Substitutions in a minibinder against a bacterial HTH cro/C1-type domain-containing protein

Target sequence: MGLVRLKIRELAAEKGWTLKEVADRSGVTYNTVKSYARRSELSMVDFTAIYKLARTFDVMIEDVVEILEE

Starting binder, 79 residues: MEEPFRTVERFREGFEEAEERGDLEEHERLLTELQEFFQDLLESSPPSGEAKEVIRRVLRLANEAVEGLEELEEAARRQ

Predicted starting complex, target first:
Amino acid sequence: MGLVRLKIRELAAEKGWTLKEVADRSGVTYNTVKSYARRSELSMVDFTAIYKLARTFDVMIEDVVEILEE
Amino acid sequence: MEEPFRTVERFREGFEEAEERGDLEEHERLLTELQEFFQDLLESSPPSGEAKEVIRRVLRLANEAVEGLEELEEAARRQ
């Protein structure tokens, strides 16, 4: 069903960060970061939270979101 | 698919007007509505090339809108 996912694990790996470190740096709670890294389609998307993550990774919202096929 | 592209442009215009007026409450309302529109796009149909392009435009607009919201909040603190 989901058309998108969040590339949290991939972006964190590029920086050498754990998900806990991602949360600490972004100000997004660790539970939210874990949820977004697992499957975004299971929870409501919050553009403000995603923006905080994007800024932490020094990218744009459109770079955090992967559009899935079919 | 002209209607969804026009909808995105209507959101853009709304954010621009709210930012021009310094209307933080209206900007927050529009951002909430954009989120709802995005969710509807994700639920409404199988992906097509046009649907994916609309999604990309929403994501670009969302980034600009949250940046604009932060600028409005910052400006409000100066006043």

The site on the target combines helical residues (F47, Y51, I61, E62), strand residues (V4, V65, I67) and neighboring loops. Binder helix 2 lies against target L3, V4, D46 and F47, while helix 3 runs from target I67 past I61 and F47 to Y51. All structures and binding effects reported here come from prediction, not measurement. Each trial modifies the current lead, initially the starting binder, and every change refers to a binder position.

1. The Q35→L + R60→H + E67→V variant is predicted to be a far worse binder than the current lead. Binder Q35 touches target D46 and hydrogen-bonds to the backbone of target F47; leucine reaches F47 but cannot make that bond. On helix 3, H60 contacts target M60 as well as E62, and V67 loses target Y51. Binder L34 and V58 also leave F47. The missing bond is a plausible cause, though the changes are not separated.

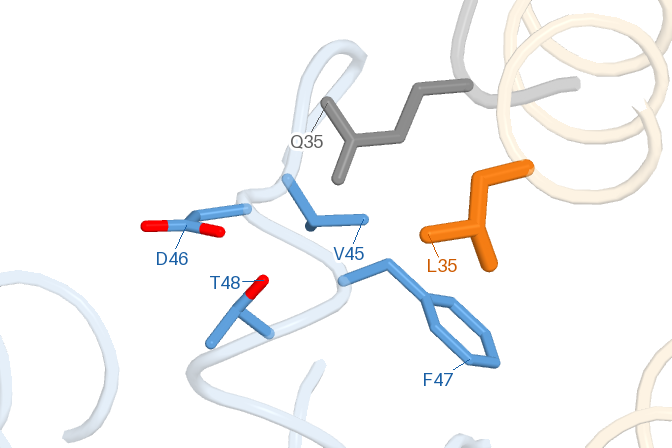
Q35→L beside target D46 and F47, with the old side chain gray, the new one orange and target residues blue. Here and below, any dashes link polar atoms that lie close in one sampled model; the text follows the consensus of the predictions, so the two can differ.

2. For E43→W + L59→E + R60→K, predicted binding deteriorates sharply. W43 on helix 2 gains a contact with target M1. On helix 3, E59 loses the leucine's contact with target I61, and K60 only grazes target E62. A carboxylate between acidic E62 and nonpolar V65 of the target is probably costly, although its share of the loss is unknown.

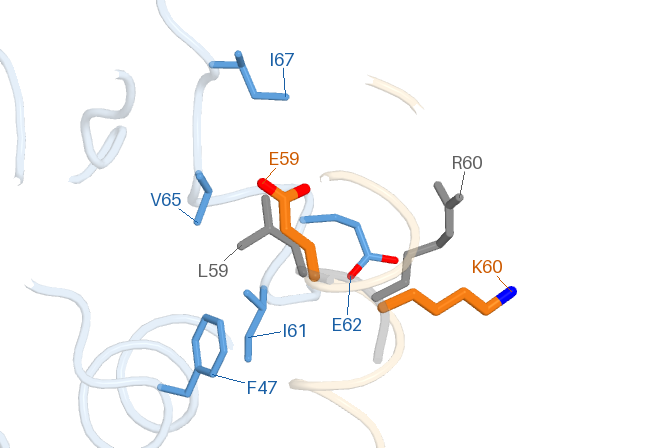
L59→E + R60→K with target I61, E62 and V65.

3. In the model, F38→Y seems inconsequential for binding, and the current lead stays. Either ring at this helix 2 position rests against target F47, and binder L42 adds a contact with target S43. The site apparently accommodates the hydroxyl without profiting from it.

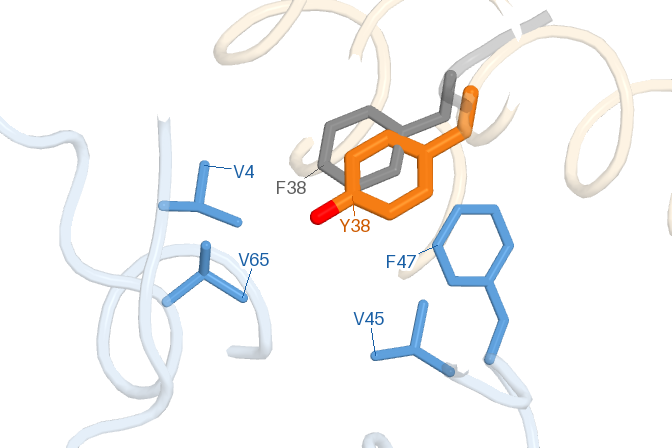
F38→Y with target V4, V45, F47 and V65.

4. The I55→R + R56→V + E67→V variant is computed to be a worse binder than the current lead. On helix 3, R55 keeps target I67 but loses L3, V56 scarcely reaches I67, and V67 still meets target Y51. Binder P47 loses its contacts, while Q35 gains a hydrogen bond to the target V45 backbone. Poorer coverage of the target's nonpolar L3 and I67 may outweigh that gain.

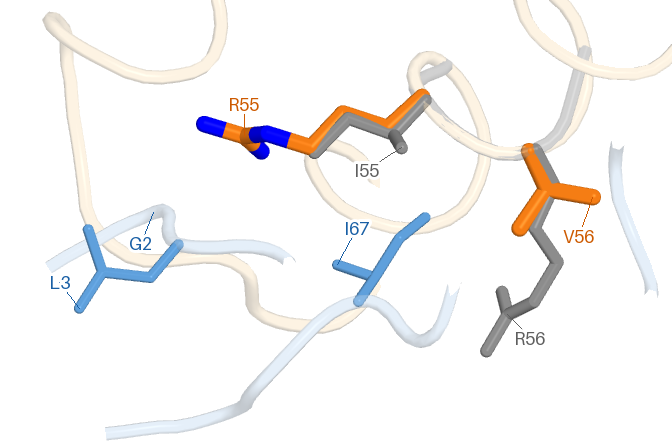
I55→R + R56→V with target G2, L3 and I67.

5. With Q35→M alone, binding is expected to deteriorate greatly. Like leucine, methionine touches target F47 but gives up the backbone hydrogen bond and the contact with target D46. Again, binder L34 and V58 come away from F47. This suggests that the glutamine amide anchors helix 2 in a way that a nonpolar side chain of similar length cannot.

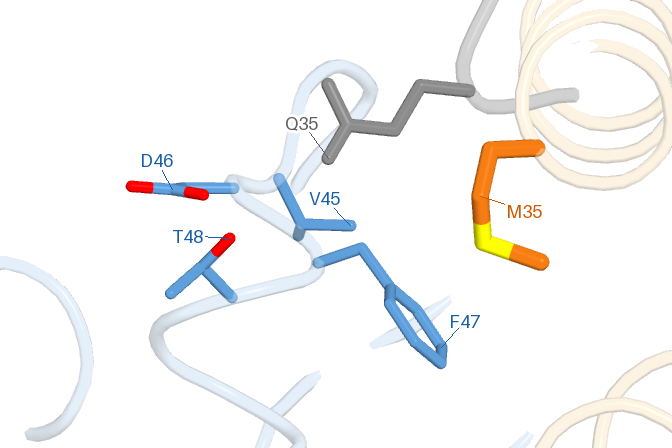
Q35→M with target V45, D46, F47 and T48.

6. P46→G appears favorable to predicted binding, and the variant becomes the current lead. The proline, in the loop between helices 2 and 3, has no stable target contact, and glycine only brushes target L3. Binder P47 leaves L3, while Q35 gains contact with target V45. These small shifts do not explain the gain well; a more flexible loop may let the helices settle better.

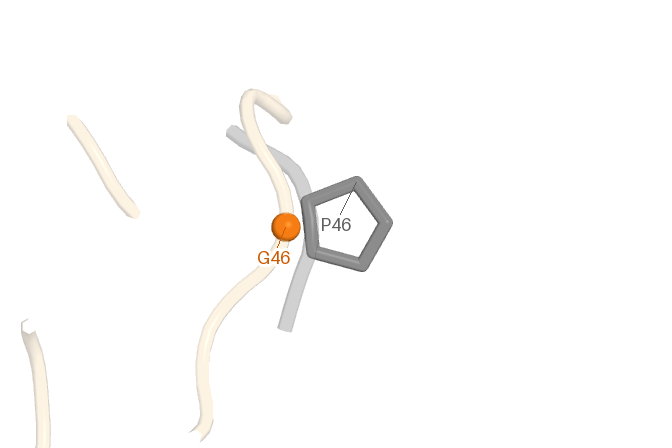
P46→G in the binder loop, with no target residue near enough to draw.

7. The K52→A variant is modelled as a worse binder than the current lead. There, K52 on helix 3 lies along target I67 and forms a salt bridge with target E69. Alanine has no charge and hardly reaches I67, so the loss probably reflects both the lysine's length and its charged tip.

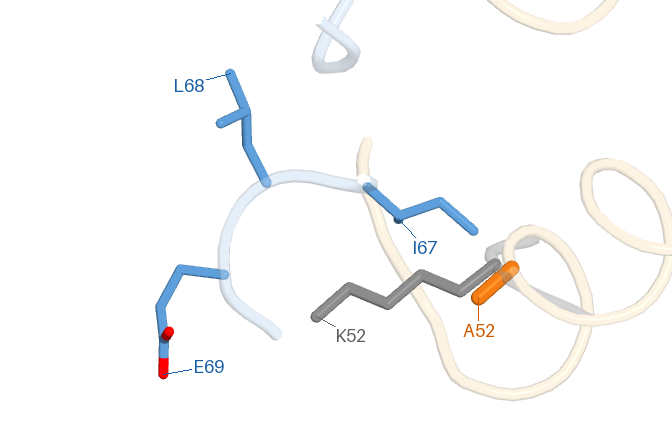
K52→A with target I67, L68 and E69.

8. For L42→T, predicted binding stays about the same, and the change is not kept. This helix 2 position retains contact with target V4 and gains a backbone-to-backbone hydrogen bond with target L3. Binder F38 also reaches V4. The added contacts bring no clear benefit, perhaps because threonine offers less nonpolar surface.

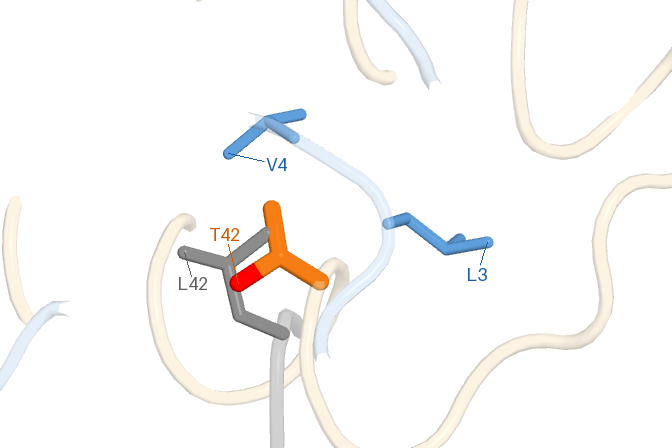
L42→T with target L3 and V4.

9. Placed in the current lead, Q39→F + R60→Y + V66→D is predicted to be highly unfavorable to binding. No reliable bound arrangement emerges, so only the old contacts can be read. Q39 on helix 2 skims target residues L42 to V45. On helix 3, R60 forms a salt bridge with target E62, and V66 sits against target F47, T48 and Y51. Removing that bridge or pressing a charge against aromatic rings could each do harm.

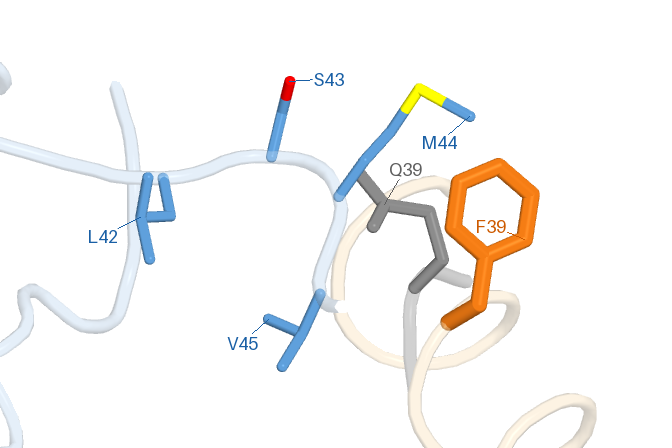
Q39→F with target L42, S43, M44 and V45.

10. The L34→V + K52→N + R56→V variant is expected to bind far worse than the current lead. V34 on helix 2 still meets target F47, but binder L31 loses that contact and Q35 loses its bond to the F47 backbone. N52 keeps target I67 without the salt bridge to E69, and V56 makes only glancing contact with I67. The shorter side chains seem to weaken two parts of the interface, despite a new hydrogen bond from binder E70 to target Y51.

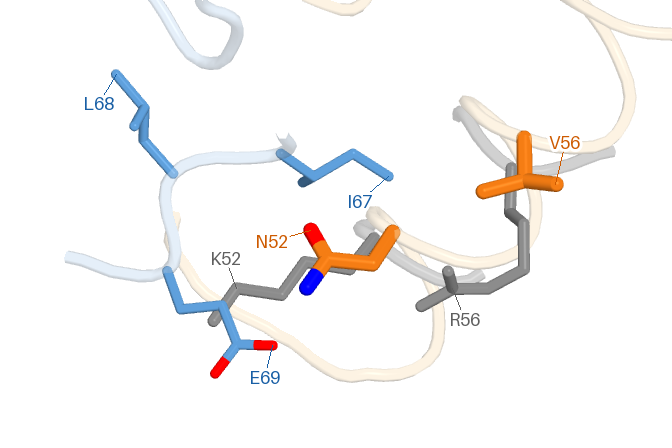
K52→N + R56→V with target I67, L68 and E69.

11. For L34→F + Q39→L + L59→A, computed binding improves, and all three changes join G46 in the current lead. F34 sets an aromatic ring against target F47, and L39 rests on target S43 and V45, which glutamine only skimmed. A59 keeps target E62 but gives up I61 and V65. Meanwhile binder A62 gains target I61, I55 gains target V4, and P47 regains target L3. More nonpolar surface on helix 2 and less bulk on helix 3 may give a closer fit, but no single change can be credited.

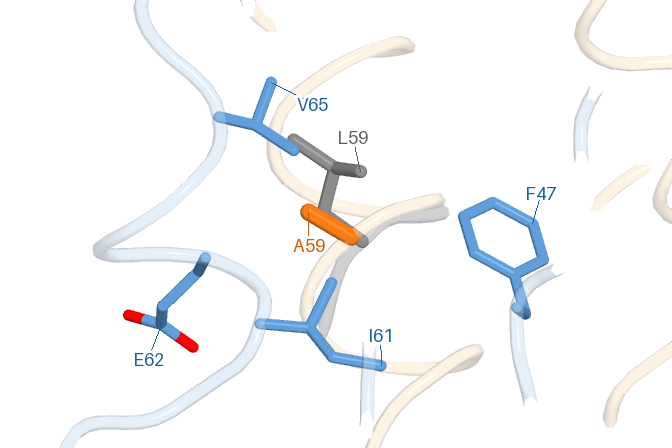
L59→A with target F47, I61, E62 and V65.

12. Q35→N + F38→M + A62→K appears very unfavorable to modelled binding, and the variant cannot be placed on the target with confidence. In the current lead, Q35 hydrogen-bonds to the backbones of target V45 and F47, F38 touches both residues, and A62 on helix 3 fits against target F47 and I61. Asparagine may be too short for those bonds, methionine lacks the ring, and lysine brings bulk and charge to a nonpolar spot.

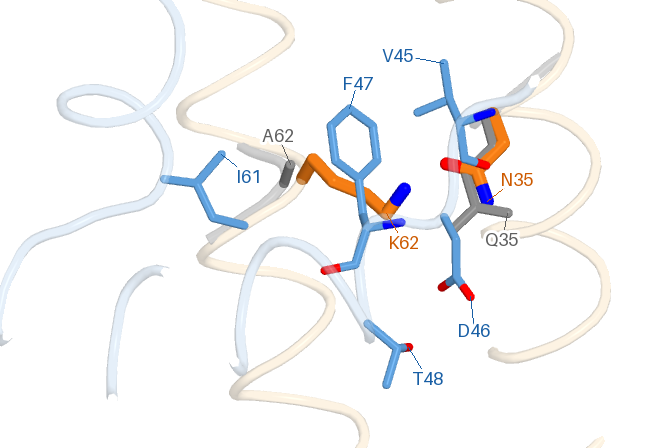
Q35→N + A62→K, laid onto the earlier design's pose, with target V45, F47 and I61.

13. The F38→E variant is predicted to be a far worse binder than the current lead, with no dependable bound structure. The phenylalanine it replaces covers target V45 and F47. Since tyrosine is tolerated in trial 3, the likely problem is trading a broad ring for a charge that is costly to bury on this nonpolar patch.

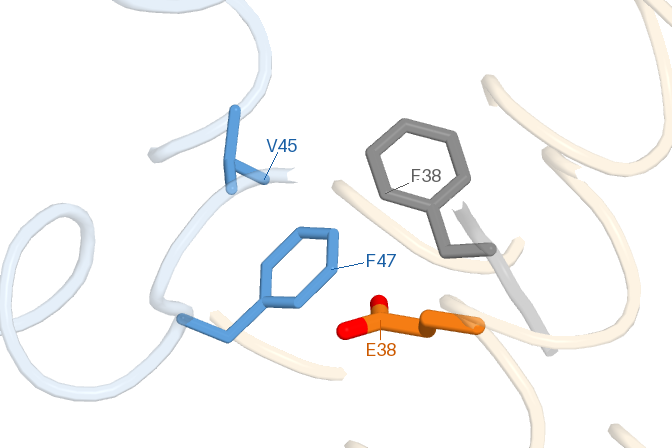
F38→E with target V45 and F47.

14. For L39→A + K52→E + I55→L, predicted binding falls steeply. A39 loses target V45 and only brushes S43. E52 puts a negative charge near target E69, where lysine made a salt bridge, while L55 keeps the isoleucine's contacts with target L3, V4 and I67. Binder Q35 also loses its bond to the V45 backbone. Repulsion and a looser helix 2 may both contribute.

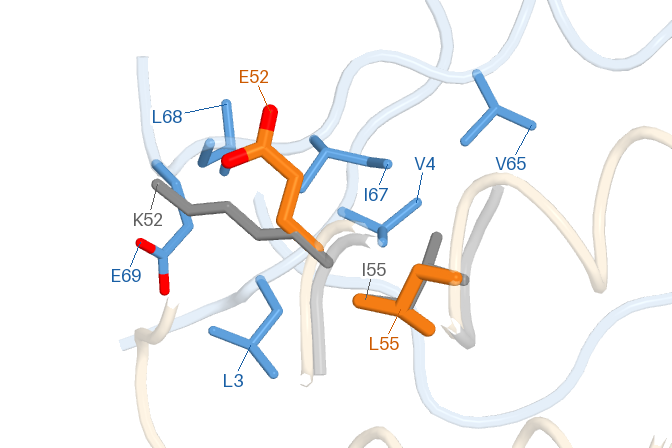
K52→E + I55→L with target L3, V4, I67 and E69.

15. By prediction, Q35→N + F38→L + A62→L is strongly unfavorable to binding, and the binder's placement is unresolved. All three original residues contact target F47. Unlike trial 12, this combination adds no charge, which suggests that reach and shape also matter here. The shorter amide, the missing ring and crowding at position 62 remain inseparable as causes.

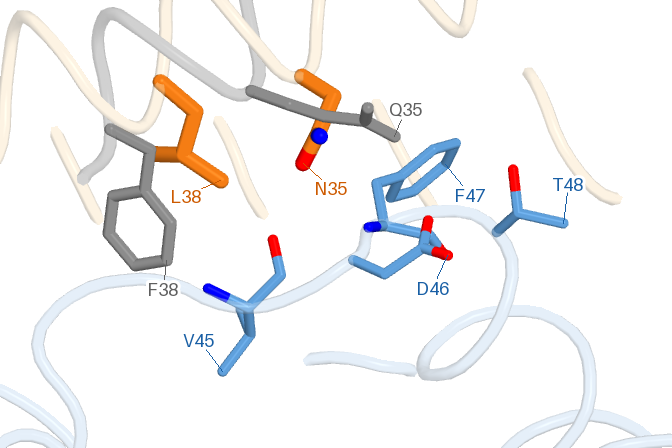
Q35→N + F38→L with target V45, D46, F47 and T48.

16. The R78→Q variant is computed to bind about as well as the current lead and is not adopted. Neither side chain, near the end of helix 3, makes lasting contact with the target, which is consistent with the neutral result.

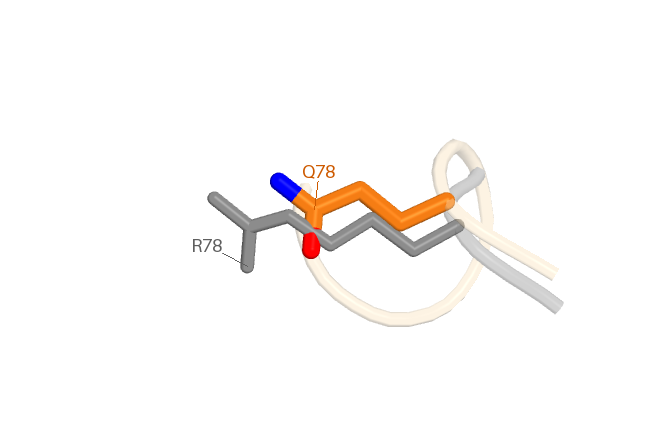
R78→Q, with no target residue close enough to show.

The best design is the lead from trial 11, carrying L34→F + Q39→L + P46→G + L59→A. It is predicted to bind far better than the starting binder, and its interface is modelled with confidence.

Final sequence: MEEPFRTVERFREGFEEAEERGDLEEHERLLTEFQEFFLDLLESSGPSGEAKEVIRRVARLANEAVEGLEELEEAARRQ

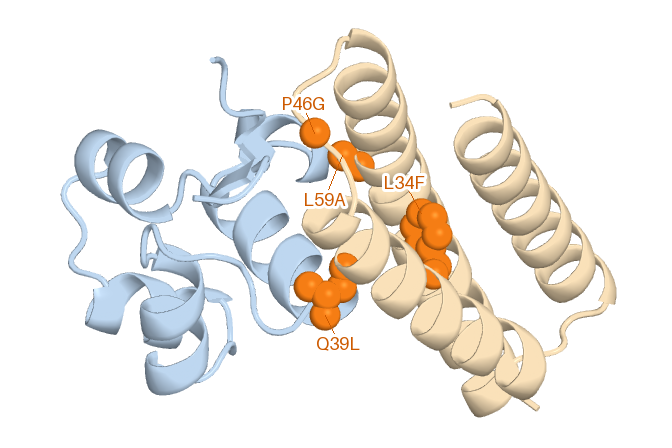
The final complex, with the target pale blue, the binder pale orange and side chains that differ from the start as orange spheres.

The predictions favor a nonpolar cradle around target F47, built from binder L31, F34, F38, V58, A62 and V66, with an aromatic ring at 38. Beside it, they favor glutamine at 35, bonding to the target backbone at V45 and F47. Along the target's I67, they favor a nonpolar residue at binder position 55 and a lysine at 52 that reaches target E69. Glycine at 46 helps by itself, whereas F34, L39 and A59 are supported only as a set. The final model also has binder R56 on target I67, R60 paired with target E62, and N63 bonded to the target I61 backbone, though none is tested alone.

The predictions argue against a nonpolar replacement for binder Q35, an acid at 38 and the loss of K52. With less certainty, because the evidence comes from combined changes, they also disfavor acids at 52, 59 and 66, asparagine at 35, valine at 56 and large side chains at 62.